Target, the GntR-family DNA-binding transcriptional regulator YhcF from Actinomycetota (possibly a single domain): MRWTVDHSSRETLPLQIVACVRRGVASGELAVGERLPPAAELAEALSVDRNTVLAAYRRLRDDGVLEFRRGRGARVASSVTEPSPVTEAATTLVAVARRHGLGRQDLIRLIERLT

Starting binder, a 126-residue nanobody: DVQLVESGGGLVQAGGSLRLSCAASGFTISDYSTYWGRQAPGKGREWVSGILRYGGSTAYASSVKGRFTISRDNAKNTLYLQMNNLKPEDTALYYCVKAEWDGDDDDEYSRAIYYWGQGTQVTVSS

In silico complex, binder last:
């Protein structure tokens, strides 16, 4: 799982962190029950305020993506909702692309043409 | 004793690549969050990248996104930073850091004790 934020983006830092988690869950890089980094440690690594990471984690809990366990931190919820139709289609696209020798940049260019 | 020994720095032309190594002793590298930091001349320290405890998640500063890759070799107890497409603004002393956190991520008052390496100099010429 790869984390980053862009301090110059129009999106707020909490929403960028939410997006990182959602992408990780959707891609399978974060499995059900997998522990997320402690908020303090992630905040240090990203050079953001702890409350920024905590706000993102609380929103993801409220959305049913994460659950908090006493003394165990934040984890991907064991009752994860089904992937969105968009995520499911994208997973299929990636699988097909790999079979035909298309890489990341090929897929990015394809999506840029279609959107 | 906790020791962190960086190597792999040097002089490189812009657009070039370097791989930094940090040999850790006195602790198991996979049990802790570990980081690369840097300090450019006349500037404060900044975090560059980290491997976080639990699952080996990685984090990157936006200034190095897509160019730097942090990794570790648990068998060698060594942290790495692969630096590609280097720019003159990447010129800095690069140092390896072990963070020893107390408590859980739900406690916003959690504190870390940091252990620092001596650093390895990276100089990127234009």
């Amino acid at each position: 799982m790869r984390w980053t934020v862009d301090h110059s983006s129009r999106e707020t830092l909490p929403l960028q962190i939410v997006a990182c988690v959602r992408r990780g869950v959707a891609s399978g890089e974060l499995a059900v029950g997998e522990r997320l980094p402690p908020a303090a440690e992630l905040a240090e690594a990203l050079s953001v305020d702890r409350n920024t990471v905590l706000a993102a984690y609380r929103r993801l809990r409220d959305d049913g993506v994460l659950e908090f366990r006493r003394g165990r931190g934040a984890r991907v919820a064991s009752s994860v909702t089904e992937p969105s139709p968009v995520t499911e289609a994208a997973t299929t696209l990636v699988a097909v692309a790999r079979r035909h020798g298309l890489g990341r940049q090929d897929l990015i260019r394809l999506i840029e043409r279609l959107t | 004793d906790v020791q962190l020994v960086e190597s792999g720095g040097g002089l490189v032309q812009a657009g070039g690549s370097l791989r930094l190594s940090c040999a850790a002793s006195g602790f198991t590298i996979s049990d802790y969050s570990t980081y690369w930091g840097r300090q450019a001349p006349g500037k404060g320290r900044e975090w560059v990248s980290g491997i976080l405890r639990y699952g080996g998640s990685t984090a990157y500063a936006s200034s190095v996104k897509g160019r730097f890759t942090i990794s570790r070799d648990n068998a060698k107890n060594t942290l790495y930073l692969q630096m590609n497409n280097l720019k003159p603004e990447d010129t800095a002393l690069y140092y390896c850091v072990k963070a020893e956190w107390d408590g859980d991520d739900d406690d916003e008052y959690s504190r870390a004790i940091y252990y620092w390496g001596q650093g390895t100099q990276v100089t990127v010429s234009s």

The site combines the target's N-terminal strand, a loop from Arg35 to Pro38, and a helix bearing Glu41, Glu44 and Ala45. The binder's CDR2 pairs with the strand and lies against the loop and helix. CDR1 and framework residues also meet the helix, while CDR3 reaches as far as target Arg50 and Gly71.

Residues are numbered sequentially along each chain, not by an antibody scheme. All structures are predicted, and every binding outcome is computed from them rather than measured. Each candidate is compared with the reference, the best design so far.

## Candidate 1: D105L

The D105L variant shows poorer predicted binding. Asp105 in CDR3 rests against target Pro38. Leucine might seem a natural partner for a proline ring, but the variant has no reliable modelled pose, so the cause is uncertain.

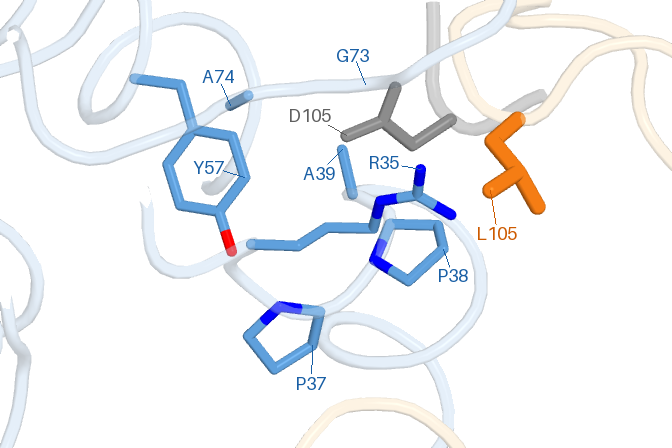
D105L near target Arg35, Pro37 and Pro38, with the old side chain in gray, the new one in orange and target residues in blue. Throughout, dashed lines are the polar contacts of just the one model drawn; a bond that most other predictions lack is treated as absent in the text.

## Candidate 2: L52N

In the model, L52N renders the binder less sticky toward the target. Leu52 in CDR2 lies against target Pro37 and Leu42, both nonpolar. The variant cannot be placed with confidence; a polar amide plausibly gives up water here without finding hydrogen-bond partners in return.

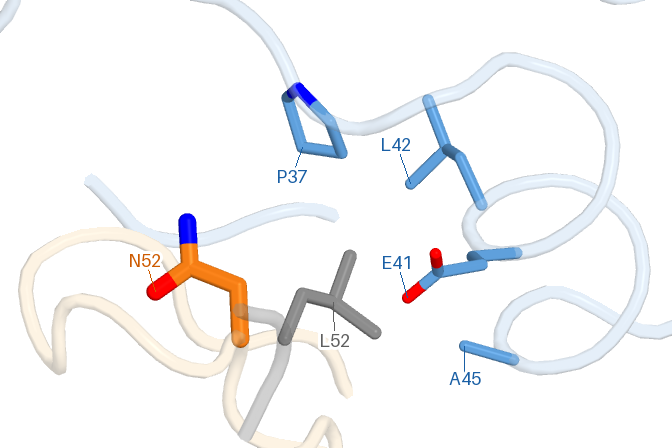
L52N laid onto the reference pose, beside target Pro37, Glu41, Leu42 and Ala45.

## Candidate 3: R111P

Should R111P be adopted, the target is expected to be held more weakly. Arg111 in CDR3 has no persistent contact with the target, and the variant's pose is uncertain, so contacts do not explain the result. Proline's constrained backbone may disturb the loop, whose neighbouring Ser110 bonds to target Arg50.

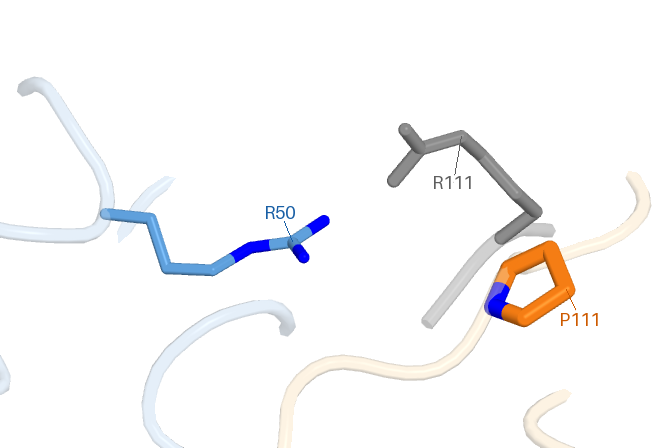
R111P with target Arg50.

## Candidate 4: S33H

By prediction, S33H leaves the binder gripping the target less tightly. Ser33 in CDR1 hydrogen-bonds to target Glu41. No dependable pose emerges with histidine, whose ring may be too large to reproduce the bond made by a small hydroxyl.

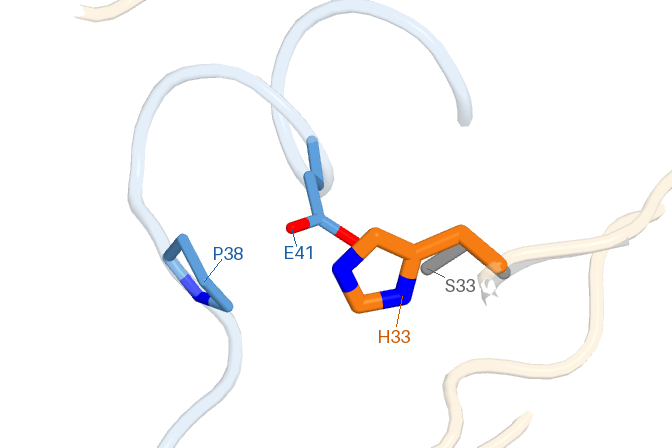
S33H laid onto the reference pose, near target Pro38 and Glu41.

## Candidate 5: S33T

The S33T variant shows poorer computed binding. Threonine retains the hydroxyl that binder Ser33 offers to target Glu41, yet gives no settled pose. Together with the histidine result, this suggests little room here, even for an added methyl group.

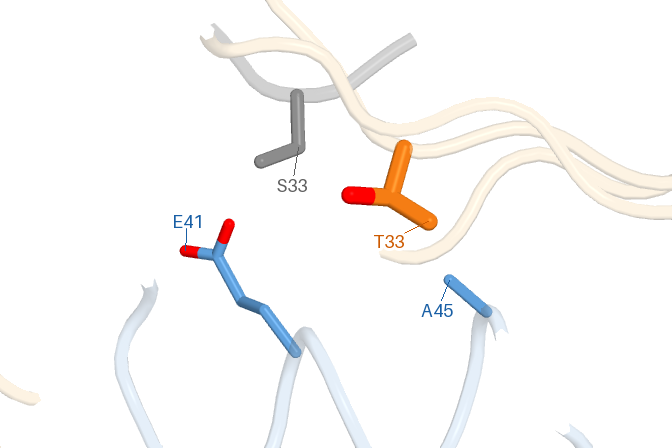
S33T beside target Glu41 and Ala45.

## Candidate 6: R53L

As modelled, R53L makes the binder adhere less well. Arg53 in CDR2 lies along target Glu41 and forms a salt bridge with it. Leucine cannot pair with a carboxylate, a likely reason for the loss, although the variant's placement is unresolved.

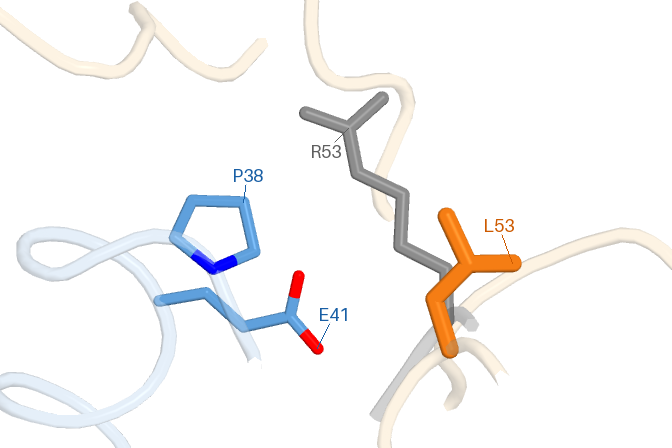
R53L beside target Pro38 and Glu41.

## Candidate 7: W101F

With W101F in place, the predicted hold on the target is weaker. Trp101 in CDR3 covers Ala40 and Glu41 of the target helix. Phenylalanine yields no trustworthy pose, which suggests that aromatic character alone cannot replace the broad indole.

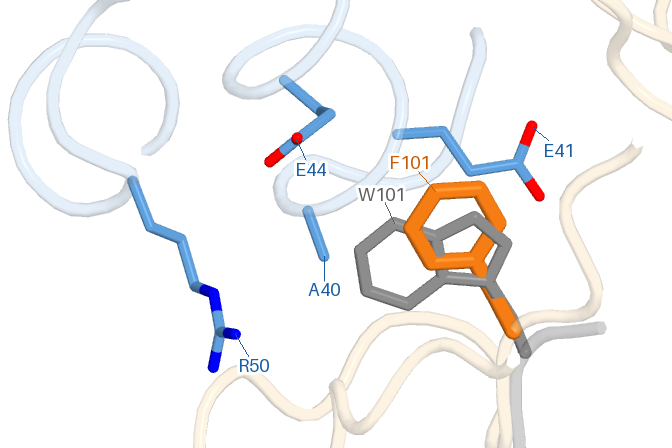
W101F with target Ala40, Glu41, Glu44 and Arg50.

## Candidate 8: A59K

A59K is expected to leave the binder less firmly attached. Ala59 in CDR2 sits against target Ala45 and Leu46. The new contacts cannot be assigned, but a long, charged lysine is presumably ill suited to this nonpolar patch. The starting design remains the reference.

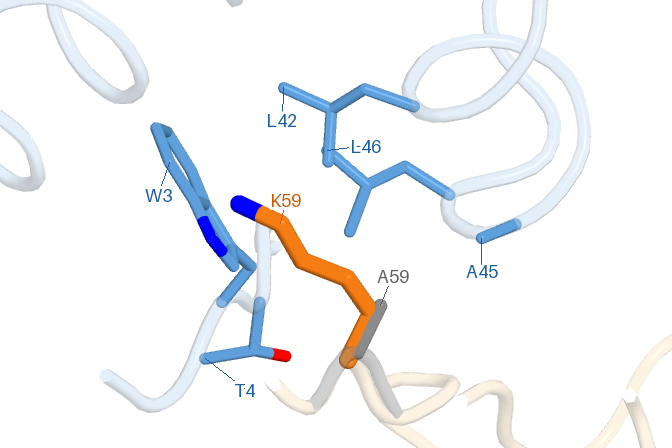
A59K laid onto the reference pose, among target Trp3, Leu42, Ala45 and Leu46.

## Candidate 9: T58E

The T58E variant shows far better predicted binding. Thr58 in CDR2 pairs backbone to backbone with target Met1 and Trp3. Glutamate preserves those hydrogen bonds and adds a salt bridge to the intervening Arg2. Strand pairing uses only the main chain, so the side chain is free to reinforce it with a complementary charge, the likely source of the gain.

Elsewhere, binder Ser57 gains a hydrogen bond to target Trp3, and binder Asp107 and Ser110 gain bonds to target Arg50. Binder Arg53 loses its packing against target Glu41 but keeps the salt bridge. T58E is carried forward in the new reference.

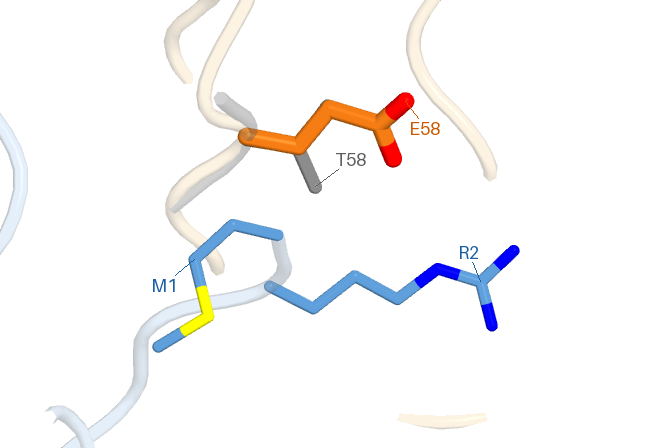
T58E beside target Met1 and Arg2.

## Candidate 10: Y54H

In the prediction, Y54H renders the binder much less sticky. Tyr54 in CDR2 lies over target Arg35 and Pro38, whereas histidine meets target Glu41, through packing and a backbone hydrogen bond. Binder Ser33 switches its bond from the side chain of Glu41 to its backbone, and binder Tyr35 exchanges contacts with target Glu41 and Glu44 for Ser47. The larger tyrosine ring appears to keep the binder seated on the target loop.

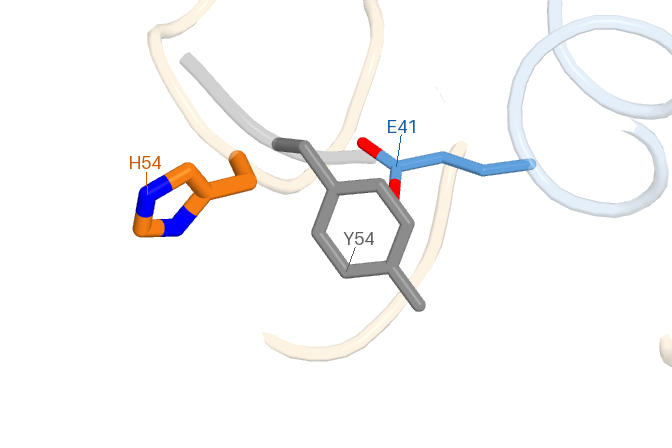
Y54H beside target Glu41, with the old binder laid onto the new pose.

## Candidate 11: S57K

Should S57K be adopted, the target is predicted to be held far more weakly. Ser57 in CDR2 hydrogen-bonds to target Trp3 and touches Pro37. Lysine, for which no credible pose is found, removes the hydroxyl and may crowd the space between the target's strand and loop.

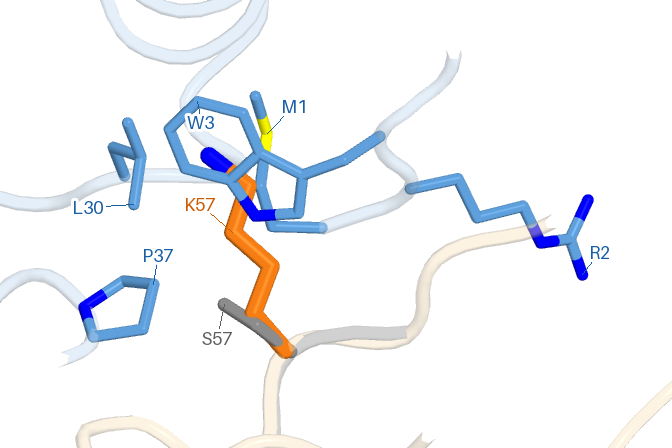
S57K laid onto the reference pose, among target Met1, Arg2, Trp3 and Pro37.

## Candidate 12: R53W

By computation, R53W leaves the binder much more loosely bound. In this reference, Arg53 touches target Pro38 and pairs with Glu41. The variant's binding mode is undetermined, but tryptophan's broad, neutral surface seems no substitute for the positive charge.

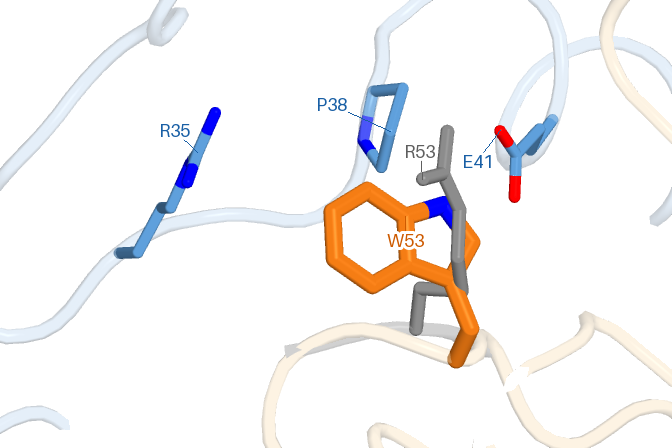
R53W laid onto the reference pose, near target Arg35, Pro38 and Glu41.

## Candidate 13: G55A

The G55A variant shows better predicted binding. Gly55 in CDR2 only grazes target Glu34, while alanine settles against it. Nearby, binder Tyr54 gains a hydrogen bond to target Arg35 and contact with Leu36, and binder Leu52 reaches target Ala45. In exchange, binder Tyr35 loses contacts with target Glu41 and Glu44, and binder Arg53 leaves target Pro38.

The methyl group may fill a small gap, steady a flexible loop, or both. G55A joins T58E in the reference.

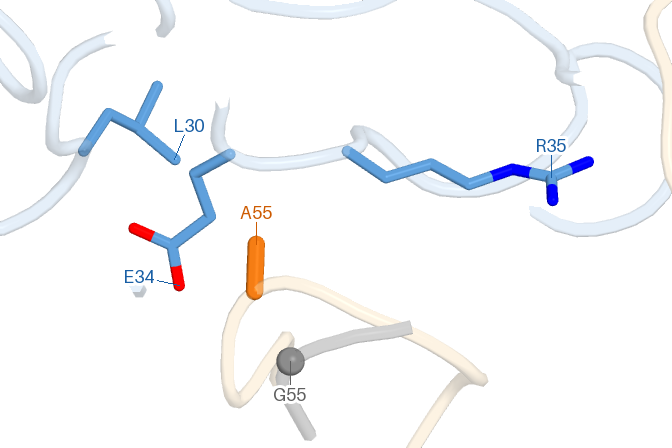
G55A beside target Leu30, Glu34 and Arg35.

## Candidate 14: S57I

In the model, S57I makes the binder cling less well. Isoleucine trades serine's hydrogen bond to target Trp3 for packing against Met1, Trp3 and Pro37. Binder Tyr54 and Ala59 also gain contacts, while binder Ser110 loses its backbone bond to target Arg50. As with lysine, bulk apparently fails to repay the loss of a small, well-placed hydroxyl.

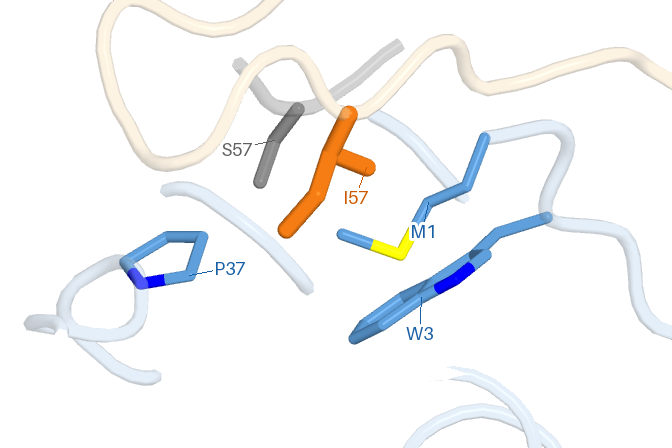
S57I among target Met1, Trp3 and Pro37.

## Candidate 15: Y54H alongside Ala55

If Y54H is made in the present reference, the expected hold on the target is far weaker. Binder Tyr54 hydrogen-bonds to target Arg35 and rests on Arg35, Leu36 and Pro38. Histidine now stays on that loop, even touching Pro37, but lacks the hydrogen bond. That bond is probably only part of the explanation, since tyrosine is also preferred in the earlier reference, where it is absent.

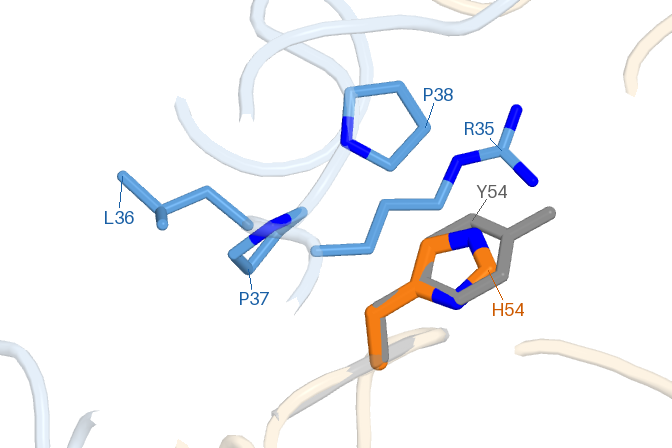
Y54H beside target Arg35, Leu36, Pro37 and Pro38.

## Candidate 16: R53M

R53M is predicted to leave the binder holding the target much less tightly. Binder Arg53 both leans on target Glu41 and pairs with its charge. Methionine is similarly flexible but neutral, and it gives no well-defined pose, again pointing to the salt bridge.

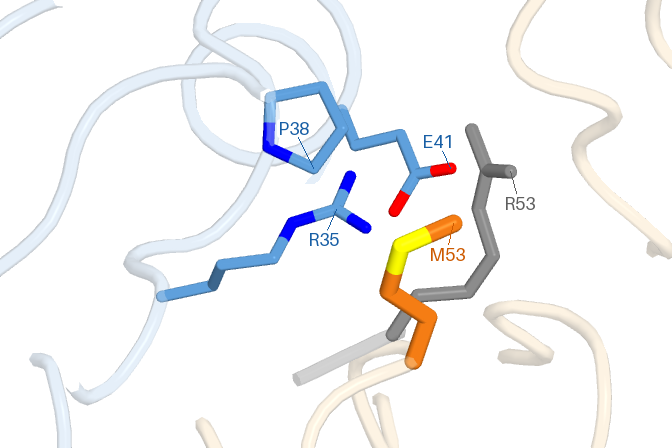
R53M near target Arg35, Pro38 and Glu41.

## Candidate 17: R53Q

The R53Q variant shows far poorer computed binding. The salt bridge to target Glu41 disappears, and glutamine finds no lasting contact. Binder Tyr35 and Trp101 form new hydrogen bonds to Glu41, but these seem inadequate compensation. Leucine, tryptophan, methionine and glutamine differ widely in shape and polarity, so their shared lack of charge is the simplest explanation.

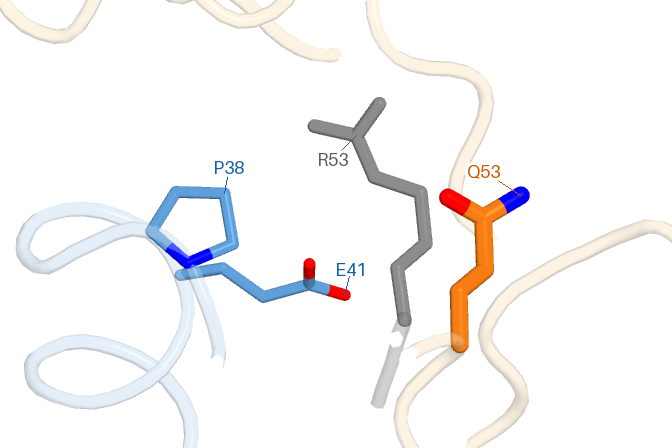
R53Q near target Pro38 and Glu41.

## Candidate 18: Y54E

As modelled, Y54E renders the binder far less sticky toward the target. Glutamate replaces tyrosine's hydrogen bond and loop packing with a salt bridge to target Arg35, but also comes close to the negative charge of target Glu41. The binder shifts: its Ser33 loses the bond to the Glu41 side chain, its Trp47 the bond to target Glu44, and its Tyr35 the contact with target Ala45. Repulsion and the missing ring probably outweigh the new ion pair.

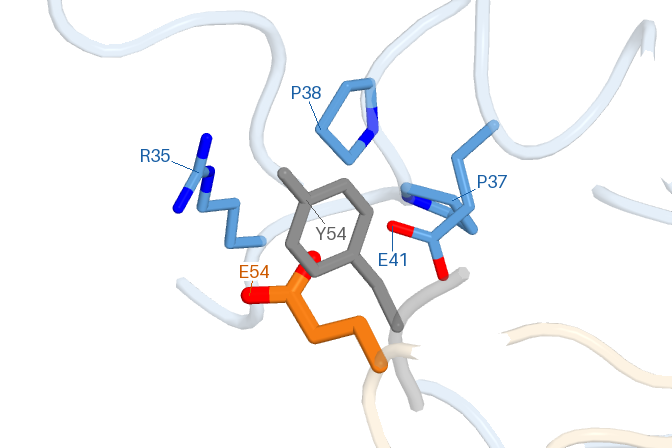
Y54E among target Arg35, Pro37, Pro38 and Glu41, with the old binder laid onto the new pose.

## What the target asks of a binder

The best design is T58E+G55A, with a confidently modelled interface and far better predicted binding than the starting nanobody.

Final binder: DVQLVESGGGLVQAGGSLRLSCAASGFTISDYSTYWGRQAPGKGREWVSGILRYAGSEAYASSVKGRFTISRDNAKNTLYLQMNNLKPEDTALYYCVKAEWDGDDDDEYSRAIYYWGQGTQVTVSS

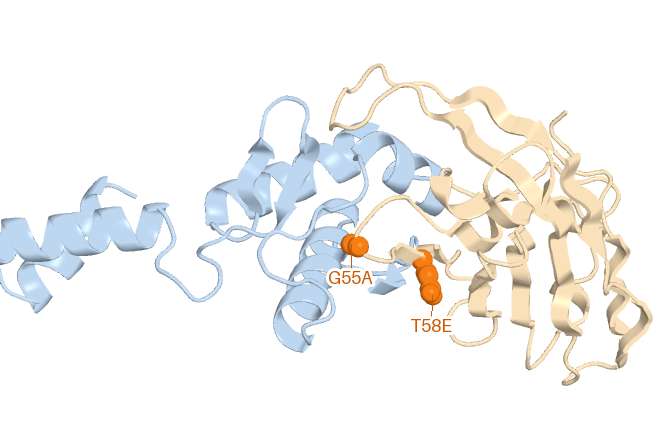
The whole final complex, with the target in pale blue, the binder in pale orange and the side chains changed by T58E+G55A as orange spheres.

The predictions favor a CDR2 that engages the target's strand, loop and helix together. At the strand, binder Gly56, Glu58 and framework Tyr60 supply backbone pairing, supported by an acidic side chain at 58 for target Arg2 and a small hydroxyl at 57 for target Trp3. At the loop, they favor nonpolar leucine at binder position 52, tyrosine at 54 over target Arg35 and Pro38, and alanine rather than glycine at 55.

On the helix, target Glu41 is best served by a positive charge at binder position 53, serine at 33 and tryptophan's broad ring at 101. Binder Trp47 and Tyr114 bond to target Glu44, and CDR3 makes backbone bonds with target Arg50, although no edit tests these contacts directly.

The predictions disfavor neutralizing binder position 53, enlarging 33 or 57, shrinking the rings at 54 or 101, and placing an acid at 54, near target Glu41. They also disfavor asparagine at 52, lysine at 59, leucine at 105 and proline at 111. On this surface, added contact appears to help when it preserves the strand pairing and the close polar partners of target Trp3 and Glu41.